Consider a target and a binder. The target is an M48 family metallopeptidase from Caldilineaceae, a member of a family of zinc-dependent proteases; the stretch used here may be one domain of it.

The target's sequence: MTSSIHTLHFGDTAIEYTLIYAARKTLAIHVHPDRSVTVKAPAGSDFAALPPRQPPRRYVSGESFWYLGRHYRLKVSEGEREWVKLTRGYLEVTTPNKANTAYVQAQVEAWLRRQAQRHFHERVAALLPRFKPLALPEPELAVRAMKSRWGSCTGKGKITLNLHLMRAPKPCVDYVVVHELCHLVELNHGKGFYALMDRVMPDWRKRREELKQVEITQTTKYVIVNRQKIGKTMDELTTLWNENHPLDPIS

The binder is a nanobody, a single antibody domain that reaches its target mainly through three loops, CDR1, CDR2 and CDR3. Residues are numbered sequentially along each chain as shown, not by an antibody scheme.

The starting nanobody: QVQLQESGGGLVQAGGSLRLSCAASGTDFSSGVFGWYRQAPGKQREWVAGIFPGGGTRYADFVKGRFTISRDNAKNTVFLQMNSLKPEDTAVYYCNRISAELFFDGNPWGKGTQVTVSS

Structure prediction before any mutation:
Amino acid sequence: MTSSIHTLHFGDTAIEYTLIYAARKTLAIHVHPDRSVTVKAPAGSDFAALPPRQPPRRYVSGESFWYLGRHYRLKVSEGEREWVKLTRGYLEVTTPNKANTAYVQAQVEAWLRRQAQRHFHERVAALLPRFKPLALPEPELAVRAMKSRWGSCTGKGKITLNLHLMRAPKPCVDYVVVHELCHLVELNHGKGFYALMDRVMPDWRKRREELKQVEITQTTKYVIVNRQKIGKTMDELTTLWNENHPLDPIS
Amino acid sequence: QVQLQESGGGLVQAGGSLRLSCAASGTDFSSGVFGWYRQAPGKQREWVAGIFPGGGTRYADFVKGRFTISRDNAKNTVFLQMNSLKPEDTAVYYCNRISAELFFDGNPWGKGTQVTVSS
């Protein structure tokens, strides 16, 4: 009665687990002999509402970088000129001191933000004509790093798109853009909203499913194929959860 | 059900000004996106201007700089201030709520308000 089924995504792998809230102070994860997973969380906590998490990026050479659905590797070089550019197979960063990974991060994020501003404005302009019968007013566009959603729309005609959407394939970016453009007309996800989505972008459900796979594919890759690997992943989940929901220690 | 009534049209000389009003009745005016449209004899209805609930505006290229759309949520009214009018602005002007219904055989159009600009 008090259990619910949820899915955790790690790289290409989805792990189903049963969530039980109980009178306890710490998170417990159990991997049963049949490979089923049970998570017991403290009552009153909000474990299932945790946003998808990506492993921290180290900003060193060889690290994976996803851009518009394509895979690149970071290539950090030392030099007097500061430069970030995308080449075949690489995101190349020239920086004064490659050991200063916080600075490399700032360079990459600034570059990504400039690309996002350019690309998202282009996509809004390209997709707005699909709403031609409505003569929809052109929205104001902002770009922000967001933790819990790919985009938002205000009643004042402002669309905000998540910076991290720049990791997704172009069709997925377009899906989010159209979704937010529909919100200019239909604020809620009612019949009118979905009818408009169906007319403007008939394959939107496929693109939404592809976007969900982007979240899975672009996390730190690891293979979960047996009970030991599932257990190790759950230890990592427990660590990440405790970092975001500190609890009093039990002595 | 939203109902719309346009007013404020008339005869004016080129270079003159008119202010059109669109009184809305029904629910949800304050959350609505509204537009002004026009239809000259023998031509298709074309969009003129639009306004978001929070006041953001957009204009068709042919009217940019001459017309101003505004709204008064307390009075459930949308306005179109038309300055520097030209004979080619002669048309019946309509307002409507921009909604999915309009996209799919939307709300009935009102009778509109005639604007005639003499040379």
């Amino acid at each position: 009665m008090t259990s619910s089924i949820h899915t955790l995504h790690f790289g290409d792998t989805a792990i189903e687990y049963t969530l039980i809230y109980a009178a306890r102070k710490t998170l417990a994860i159990h991997v049963h002999p049949d490979r089923s997973v049970t998570v017991k969380a403290p009552a009153g906590s909000d474990f299932a509402a945790l946003p998808p998490r990506q492993p921290p990026r180290r900003y060193v050479s060889g690290e994976s970088f996803w851009y518009l659905g394509r895979h690149y590797r970071l290539k950090v070089s030392e030099g007097e000129r500061e430069w970030v550019k995308l080449t075949r197979g690489y995101l190349e960063v020239t920086t004064p001191n490659k050991a200063n990974t916080a600075y490399v991060q700032a360079q990459v994020e600034a570059w990504l933000r400039r690309q996002a501003q350019r690309h998202f404005h282009e996509r809004v302009a390209a997709l707005l004509p699909r709403f031609k019968p409505l003569a929809l007013p052109e929205p104001e566009l902002a770009v922000r790093a967001m933790k819990s959603r790919w985009g938002s729309c205000t009643g004042k005609g402002k669309i905000t798109l998540n910076l991290h959407l720049m990791r997704a394939p172009k069709p997925c970016v377009d899906y989010v853009v159209v979704h937010e453009l529909c919100h200019l007309v239909e604020l809620n996800h009612g019949k009118g909203f979905y009818a408009l989505m169906d007319r403007v972008m008939p394959d939107w459900r496929k693109r939404r499913e592809e976007l969900k796979q982007v979240e899975i594919t672009q996390t730190t890759k690891y293979v979960i194929v047996n009970r030991q690997k599932i257990g190790k992943t759950m230890d990592e989940l427990t660590t990440l959860w405790n970092e975001n929901h500190p609890l009093d220690p039990i002595s | 059900q939203v109902q719309l009534q346009e007013s404020g049209g008339g005869l004016v000389q080129a270079g003159g000004s008119l202010r059109l009003s669109c009184a809305a009745s029904g629910t949800d005016f304050s959350s609505g996106v509204f537009g002004w449209y026009r239809q000259a004899p023998g031509k298709q209805r074309e969009w003129v201007a639009g306004i978001f609930p929070g006041g953001g505006t957009r204009y068709a290229d042919f009217v940019k700089g001459r017309f101003t759309i505004s709204r008064d949520n307390a009075k459930n009214t949308v306005f179109l201030q038309m300055n520097s009018l030209k004979p080619e602005d002669t048309a019946v002007y309509y307002c409507n709520r921009i909604s999915a219904e309009l996209f799919f055989d939307g709300n009935p159009w009102g009778k509109g308000t005639q604007v005639t600009v003499s040379s």

How does it sit? Binder CDR3 supplies much of the contact. Phe103 lies among target residues Phe131, Pro133, Leu134, Leu196 and Arg199, with Phe104 beside it against Ala195, Leu196 and Arg199. Ile98 and Leu102 both rest on target Leu134. From CDR2, binder Phe52 covers Pro137, Lys156, Gly157 and Leu184, while Arg58 lies against Pro137. The framework adds Trp47, against target Ala135. All these contacts, and every outcome below, are computed from modelled complexes of the two proteins; none is measured.

Each mutant is compared with the working design, the best so far, which at first is the starting nanobody.

Begin in CDR3 with A100V. Binder Ala100 makes a hydrogen bond through its backbone to target Glu186 and touches Glu186 and Gly192. What happens when the side chain grows a little?

Prediction: the mutant ranks lower, and Ala100 stays. The model finds no reliable placement for Val100, so the contacts leave the drop unexplained.

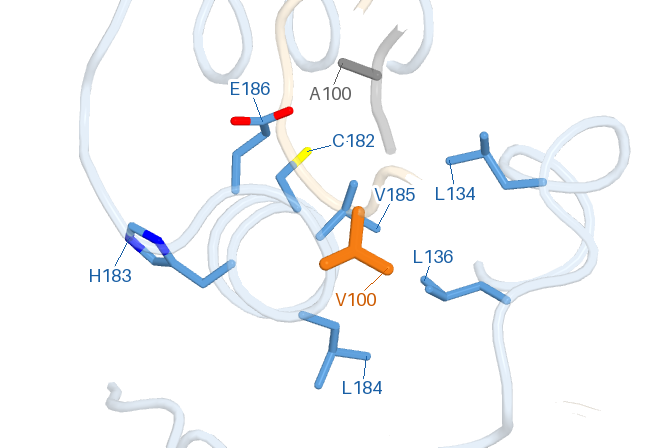
A100V in the binder, with the old side chain in gray, the new one in orange, and target residues including Leu134, Val185 and Glu186 in blue. The close-ups each come from a single predicted structure, whose polar contacts are dashed; the text goes by what most predictions agree on, which may be fewer bonds.

Next, I98G, also in CDR3. Ile98 rests its greasy side chain on target Leu134. Does the loop need that side chain?

Prediction: computed binding goes down, so Ile98 is kept. Gly98 has no dependable modelled position. A likely reason is that glycine has no side chain with which to replace the nonpolar contact.

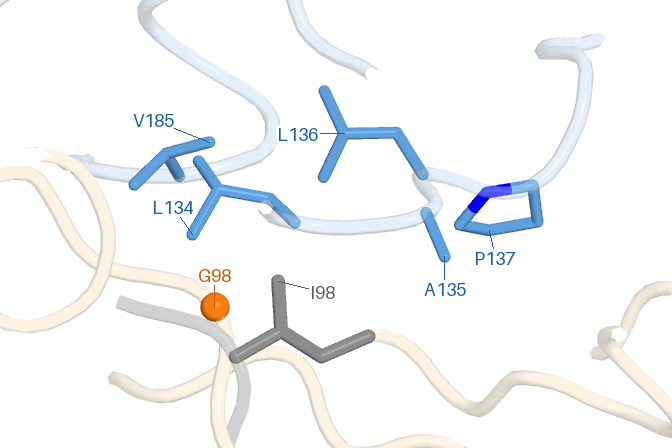
I98G in the binder, near target residues Leu134, Leu136 and Val185.

Now R97K, one position earlier. Arg97 has no steady contact with the target, and the change keeps the positive charge. Can it matter at all?

Prediction: the mutant ranks higher, and Lys97 joins the working design. Lys97 makes no steady contact either. Elsewhere, binder Arg58 now lies against target Glu140, and Ile98 reaches Leu136 as well. These shifts accompany the gain, but they don't show how Lys97 would cause it.

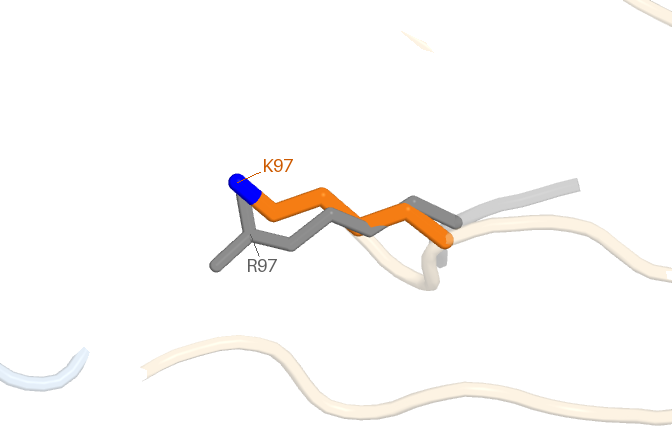
R97K in the binder, with no target residue close enough to be drawn.

Take L102R. Leu102 sits against target Leu134, a nonpolar partner. What does a long, charged side chain do there?

Prediction: predicted affinity decreases, and Leu102 remains. Arg102 only grazes Leu134, and binder Arg58 loses its contact with target Glu140. The drop probably reflects a charged group standing where a nonpolar one suits leucine better.

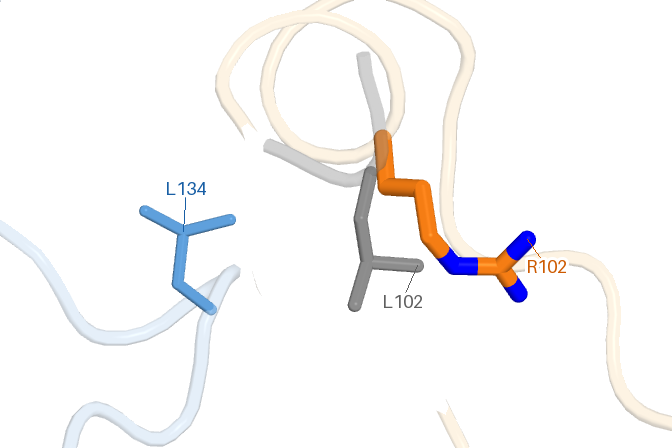
L102R in the binder, beside target Leu134.

What about D105K, near the end of CDR3? Asp105 has no steady contact with the target, but the change reverses its charge.

Prediction: the change looks harmless, with the mutant ranking about level. It is not carried forward, so Asp105 stays. Lys105 finds no steady contact, which is consistent with so small an effect.

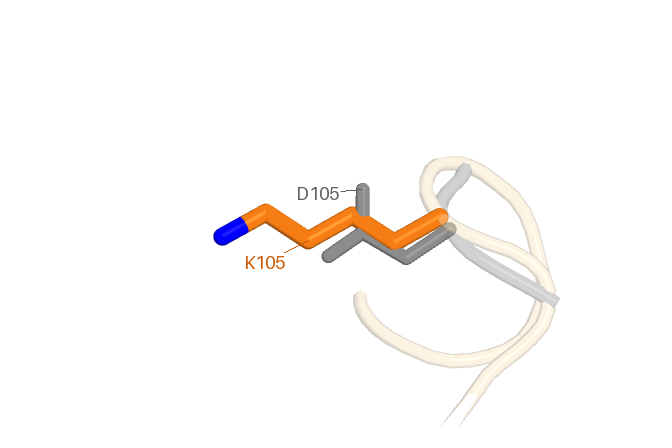
D105K in the binder, with no target residue close enough to be drawn.

Return to the middle of the loop for S99D. Ser99 is small and uncharged, and makes only slight contact with target Leu134, Val185 and Glu186. Will an acid be tolerated?

Prediction: the change is expected to be very harmful, and Ser99 is retained. No trustworthy pose emerges for Asp99. One plausible cause is repulsion, since aspartate brings a negative charge close to target Glu186, which is also negative.

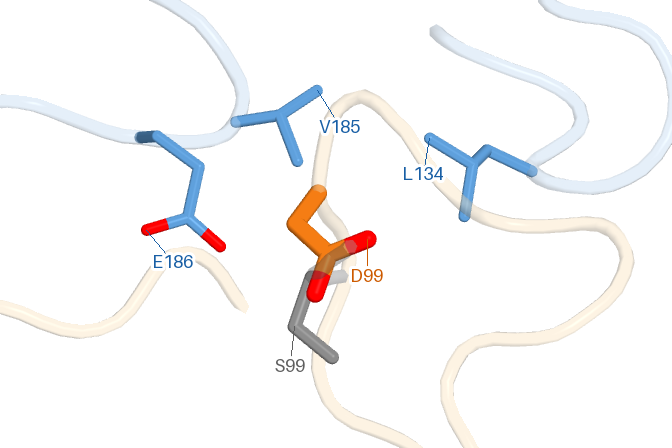
S99D in the binder, near target residues Leu134, Val185 and Glu186.

Two changes now come together: P53N in CDR2 and A100L in CDR3. Pro53 lightly meets target Gly155 and Leu187; Ala100 has its backbone hydrogen bond to Glu186 and its contacts with Glu186 and Gly192. How does the pair fare?

Prediction: computed binding goes down steeply, and both old residues stay. Neither new residue is placed with confidence. Leucine is bulkier than alanine and may crowd its site, but the pair cannot tell us which change does the damage.

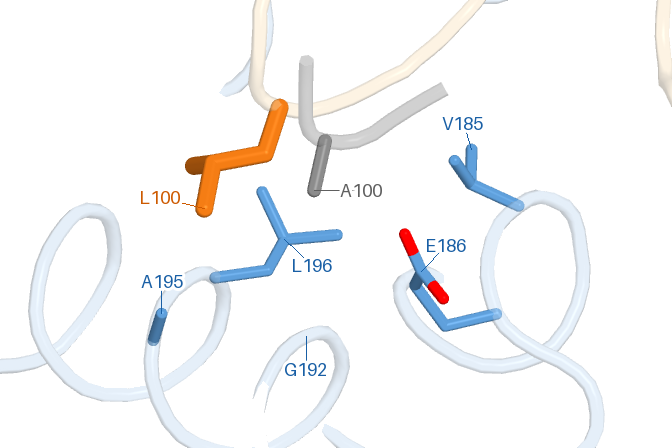
A100L in the binder, near target residues Glu186, Gly192 and Leu196.

Another pair: S31R in CDR1 with I98F in CDR3. Ser31 scarcely meets target Leu187, while Ile98 lies against Leu134 and Leu136. Could a larger nonpolar side chain at 98 do more?

Prediction: the double mutant ranks far lower, leaving Ser31 and Ile98 in place. The model gives neither new side chain a reliable position. Phenylalanine's larger ring may fit poorly, but Arg31 arrives with it, so the blame stays shared.

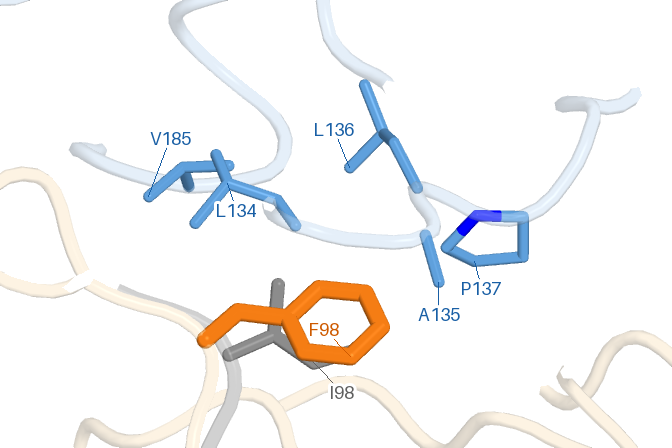
I98F in the binder, near target residues Leu134, Leu136 and Val185.

Consider G50Q, at the start of CDR2. Gly50 has no steady contact with the target. What might a polar side chain find?

Prediction: the change is predicted to boost binding, and Gln50 enters the working design. Its side chain hydrogen-bonds to the backbone of target Leu184. Around it, binder Phe52 gains Gly155 and Leu187 but leaves Pro137, and Pro53 now meets Leu187. Gly54 loses its backbone hydrogen bond to Gly155, and Arg58 loses Glu140. The new polar contact is a reasonable explanation for the gain, though not a proven one.

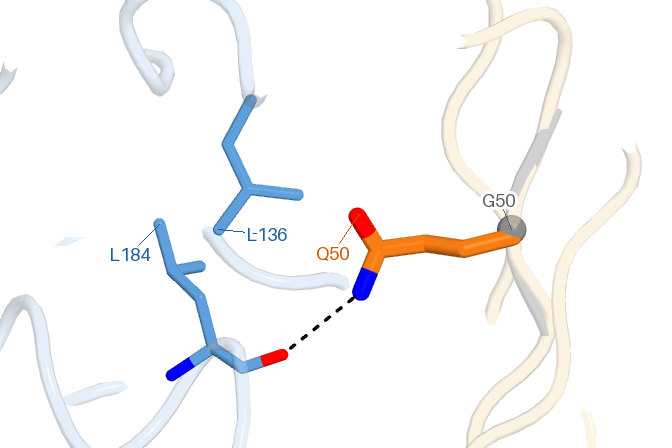
G50Q in the binder, near target residues Leu136 and Leu184.

With Gln50 in place, ask D105K again. Asp105 still has no steady contact with the target. Should the answer be the same as before?

Prediction: this time the mutant ranks higher, and Lys105 is kept. It still touches nothing steadily. Instead, the side chain of binder Tyr37 moves its hydrogen bond from the backbone of target Leu134 to that of Ala135, and also rests on Ala135. Gln50 trades its hydrogen bond to Leu184 for contact with Pro137, and Trp47 leaves Ala135. The same change was neutral earlier, so its effect seems to depend on the background; the contacts don't say why.

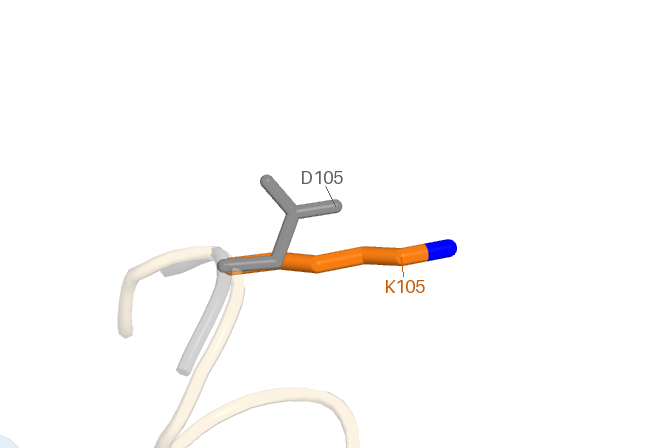
D105K in the binder carrying Gln50, with no target residue close enough to be drawn.

And A100V again, in this newer background? Ala100 now touches target Glu186, Gly192 and Leu196.

Prediction: predicted affinity decreases sharply, so Ala100 stays. Val100 keeps Glu186 and Gly192 but loses Leu196. Farther off, binder Arg58 loses Lys156, Phe103 exchanges Lys132 for Pro133, and the side chain of Asn107 gives up a hydrogen bond to the backbone of Pro133. The larger side chain may disturb its surroundings, though that is only an inference.

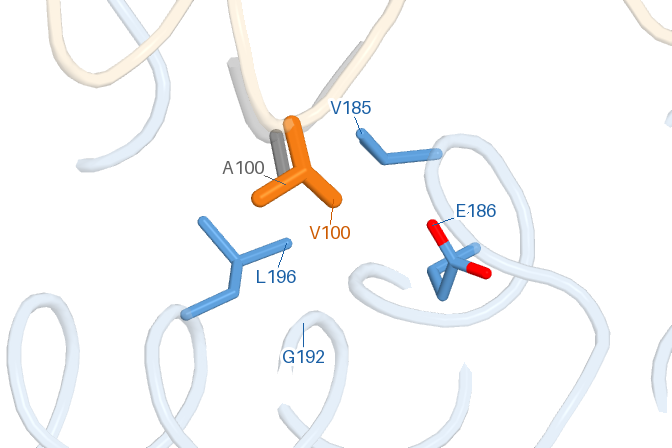
A100V in the newer background, near target residues Glu186, Gly192 and Leu196.

Now R58W in CDR2 together with F104Y in CDR3. The side chain of Arg58 hydrogen-bonds to the backbone of target Glu138 and lies along Lys156. Phe104 rests on Ala195 and Arg199. Do two new aromatic side chains improve matters?

Prediction: the pair is modelled as very harmful, and neither change is kept. Trp58 does gain contacts, with Pro137, Pro139, Gly157 and Leu184, and Tyr104 adds a side-chain hydrogen bond to the backbone of Ala195. Yet Tyr37 loses its hold on Ala135, and Gln50 loses Pro137. The loss of Arg58's polar contact may contribute, but the two changes are not separated.

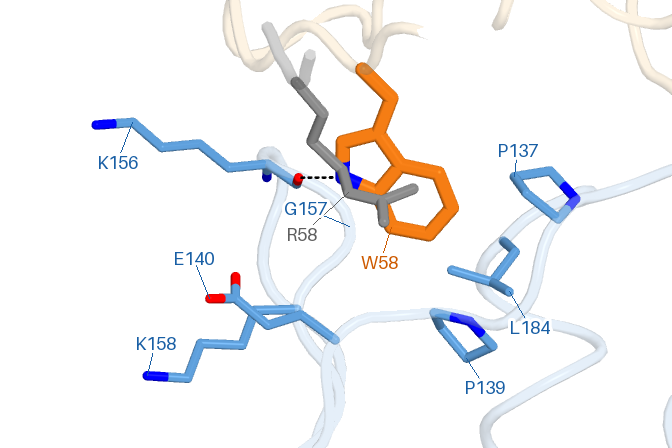
R58W in the binder, near target residues Pro137, Pro139, Gly157 and Leu184.

Next comes P53G. Pro53 makes only light contact with target Leu187. Is so marginal a residue dispensable?

Prediction: the mutant ranks lower, and Pro53 remains. Gly53 lightly meets Gly155 instead, Arg58 loses Lys156, and Phe103 swaps Lys132 for Pro133. Glycine removes a small nonpolar surface and makes the chain more flexible, either of which could cost binding.

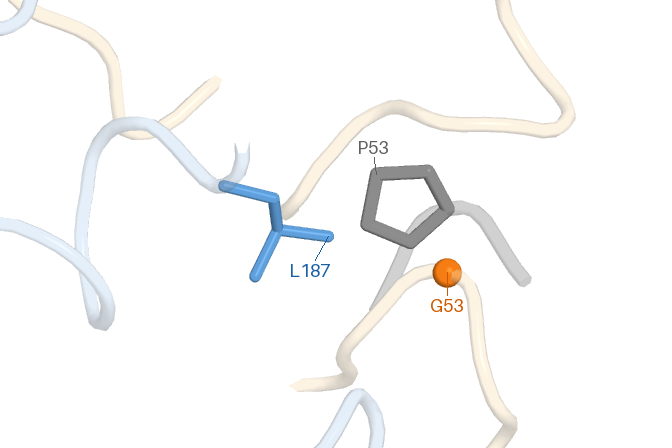
P53G in the binder, near target Leu187.

Try A100V once more, now joined by S31T. Ser31 has no steady contact with the target; Ala100 touches Glu186, Gly192 and Leu196. Can a change far from the contact alter the verdict?

Prediction: computed binding goes up, and Thr31 and Val100 both join the working design. Val100 again meets Glu186 and Gly192 without Leu196, and Thr31 touches nothing steadily. Since A100V alone fell sharply in this same background, the benefit belongs to the combination. S31T is not tested alone, and the contacts don't explain the rescue.

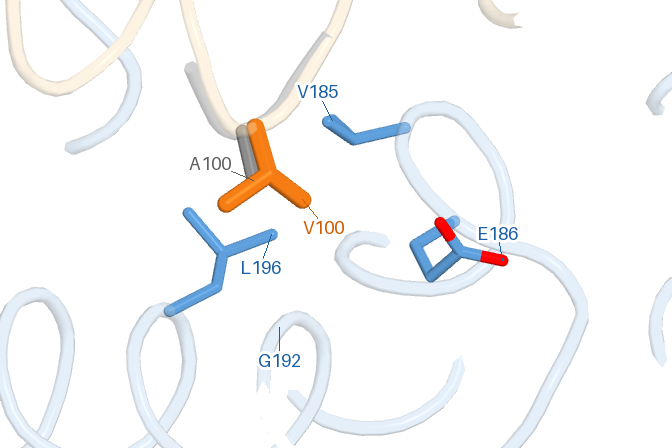
A100V, made together with S31T, near target residues Glu186, Gly192 and Leu196.

What of F52Y? Phe52 in CDR2 lies against target Gly155, Lys156 and Gly157, and tyrosine differs from it by a single hydroxyl group.

Prediction: the change is predicted to diminish binding severely, and Phe52 stays. Tyr52 keeps Lys156 and Gly157 but loses Gly155. Binder Arg58 also loses Lys156, Val100 loses Glu186, and Phe103 shifts from Lys132 to Pro133, while Tyr37 gains a side-chain hydrogen bond to the backbone of Leu134. Perhaps the added polar group is poorly accommodated where a plain ring fits.

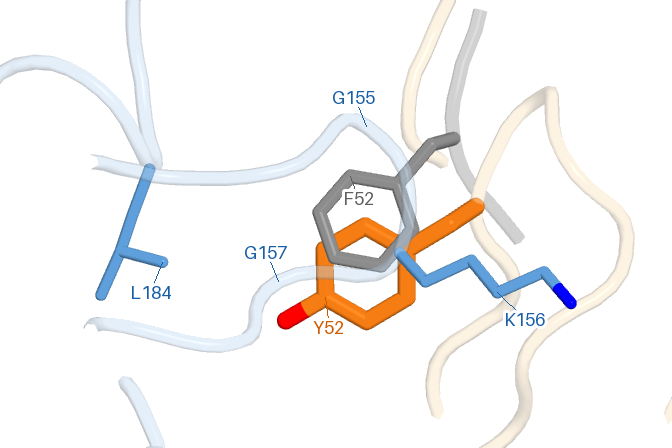
F52Y in the binder, near target residues Gly155, Lys156 and Gly157.

Finally for CDR2 and CDR3 together, R58P with G106Y. Arg58 keeps its side-chain hydrogen bond to the backbone of Glu138 and its contact with Lys156; Gly106 only brushes Pro133. Does new bulk at 106 make up for losing arginine at 58?

Prediction: the double mutant ranks far lower, so Arg58 and Gly106 remain. Tyr106 does settle against Pro133, and Pro58 meets Ala135, but the whole pose changes. Proline cannot replace arginine's charge or its polar contact, a likely part of the loss, though Tyr106 may share in it.

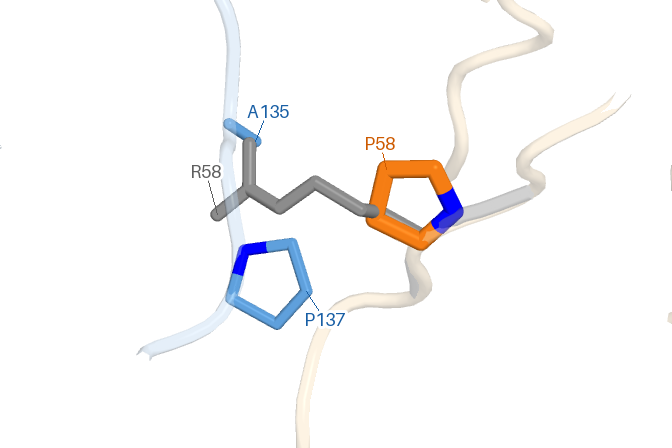
R58P in the binder, near target residues Ala135 and Pro137.

The best design overall is therefore the one carrying S31T, G50Q, R97K, A100V and D105K, and it is predicted to rank far above the starting nanobody.

The final nanobody: QVQLQESGGGLVQAGGSLRLSCAASGTDFSTGVFGWYRQAPGKQREWVAQIFPGGGTRYADFVKGRFTISRDNAKNTVFLQMNSLKPEDTAVYYCNKISVELFFKGNPWGKGTQVTVSS

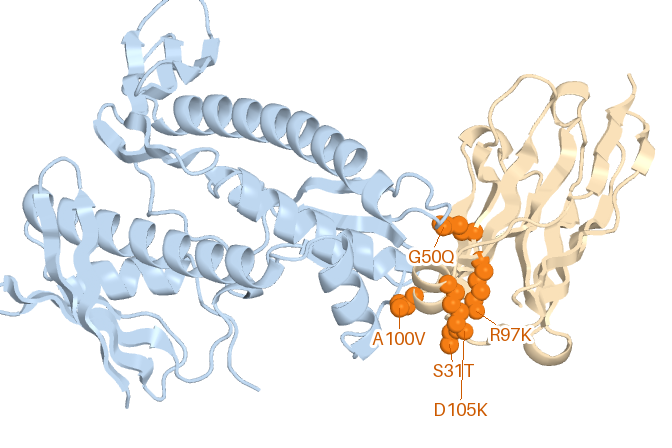
The whole final complex, with the target in pale blue, the binder in pale orange, and the side chains that differ from the start as orange spheres.

So what does this target want from a binder? The predictions favor a nonpolar core in CDR3. Ile98 serves better than glycine, and Leu102 better than arginine. Phe103, never changed here, sits in the nonpolar patch around target Phe131, Leu134 and Leu196. Phe104 supports it; tyrosine there is tried only within a losing pair.

In CDR2, they favor phenylalanine at 52, proline at 53 and glutamine at 50. Arginine at 58 offers both charge and a polar contact; tryptophan and proline each fail there, but always with a second change.

Some lessons depend on company. Valine at 100 is favored only alongside Thr31, and lysine at 105 helps only once Gln50 is present. Lysine at 97 helps without touching the target.

What should a designer avoid? The predictions speak against an acid at 99, near target Glu186, a charge at 102, and a polar group added to the ring at 52. They also advise retesting a change when its background shifts, because a verdict may not carry over.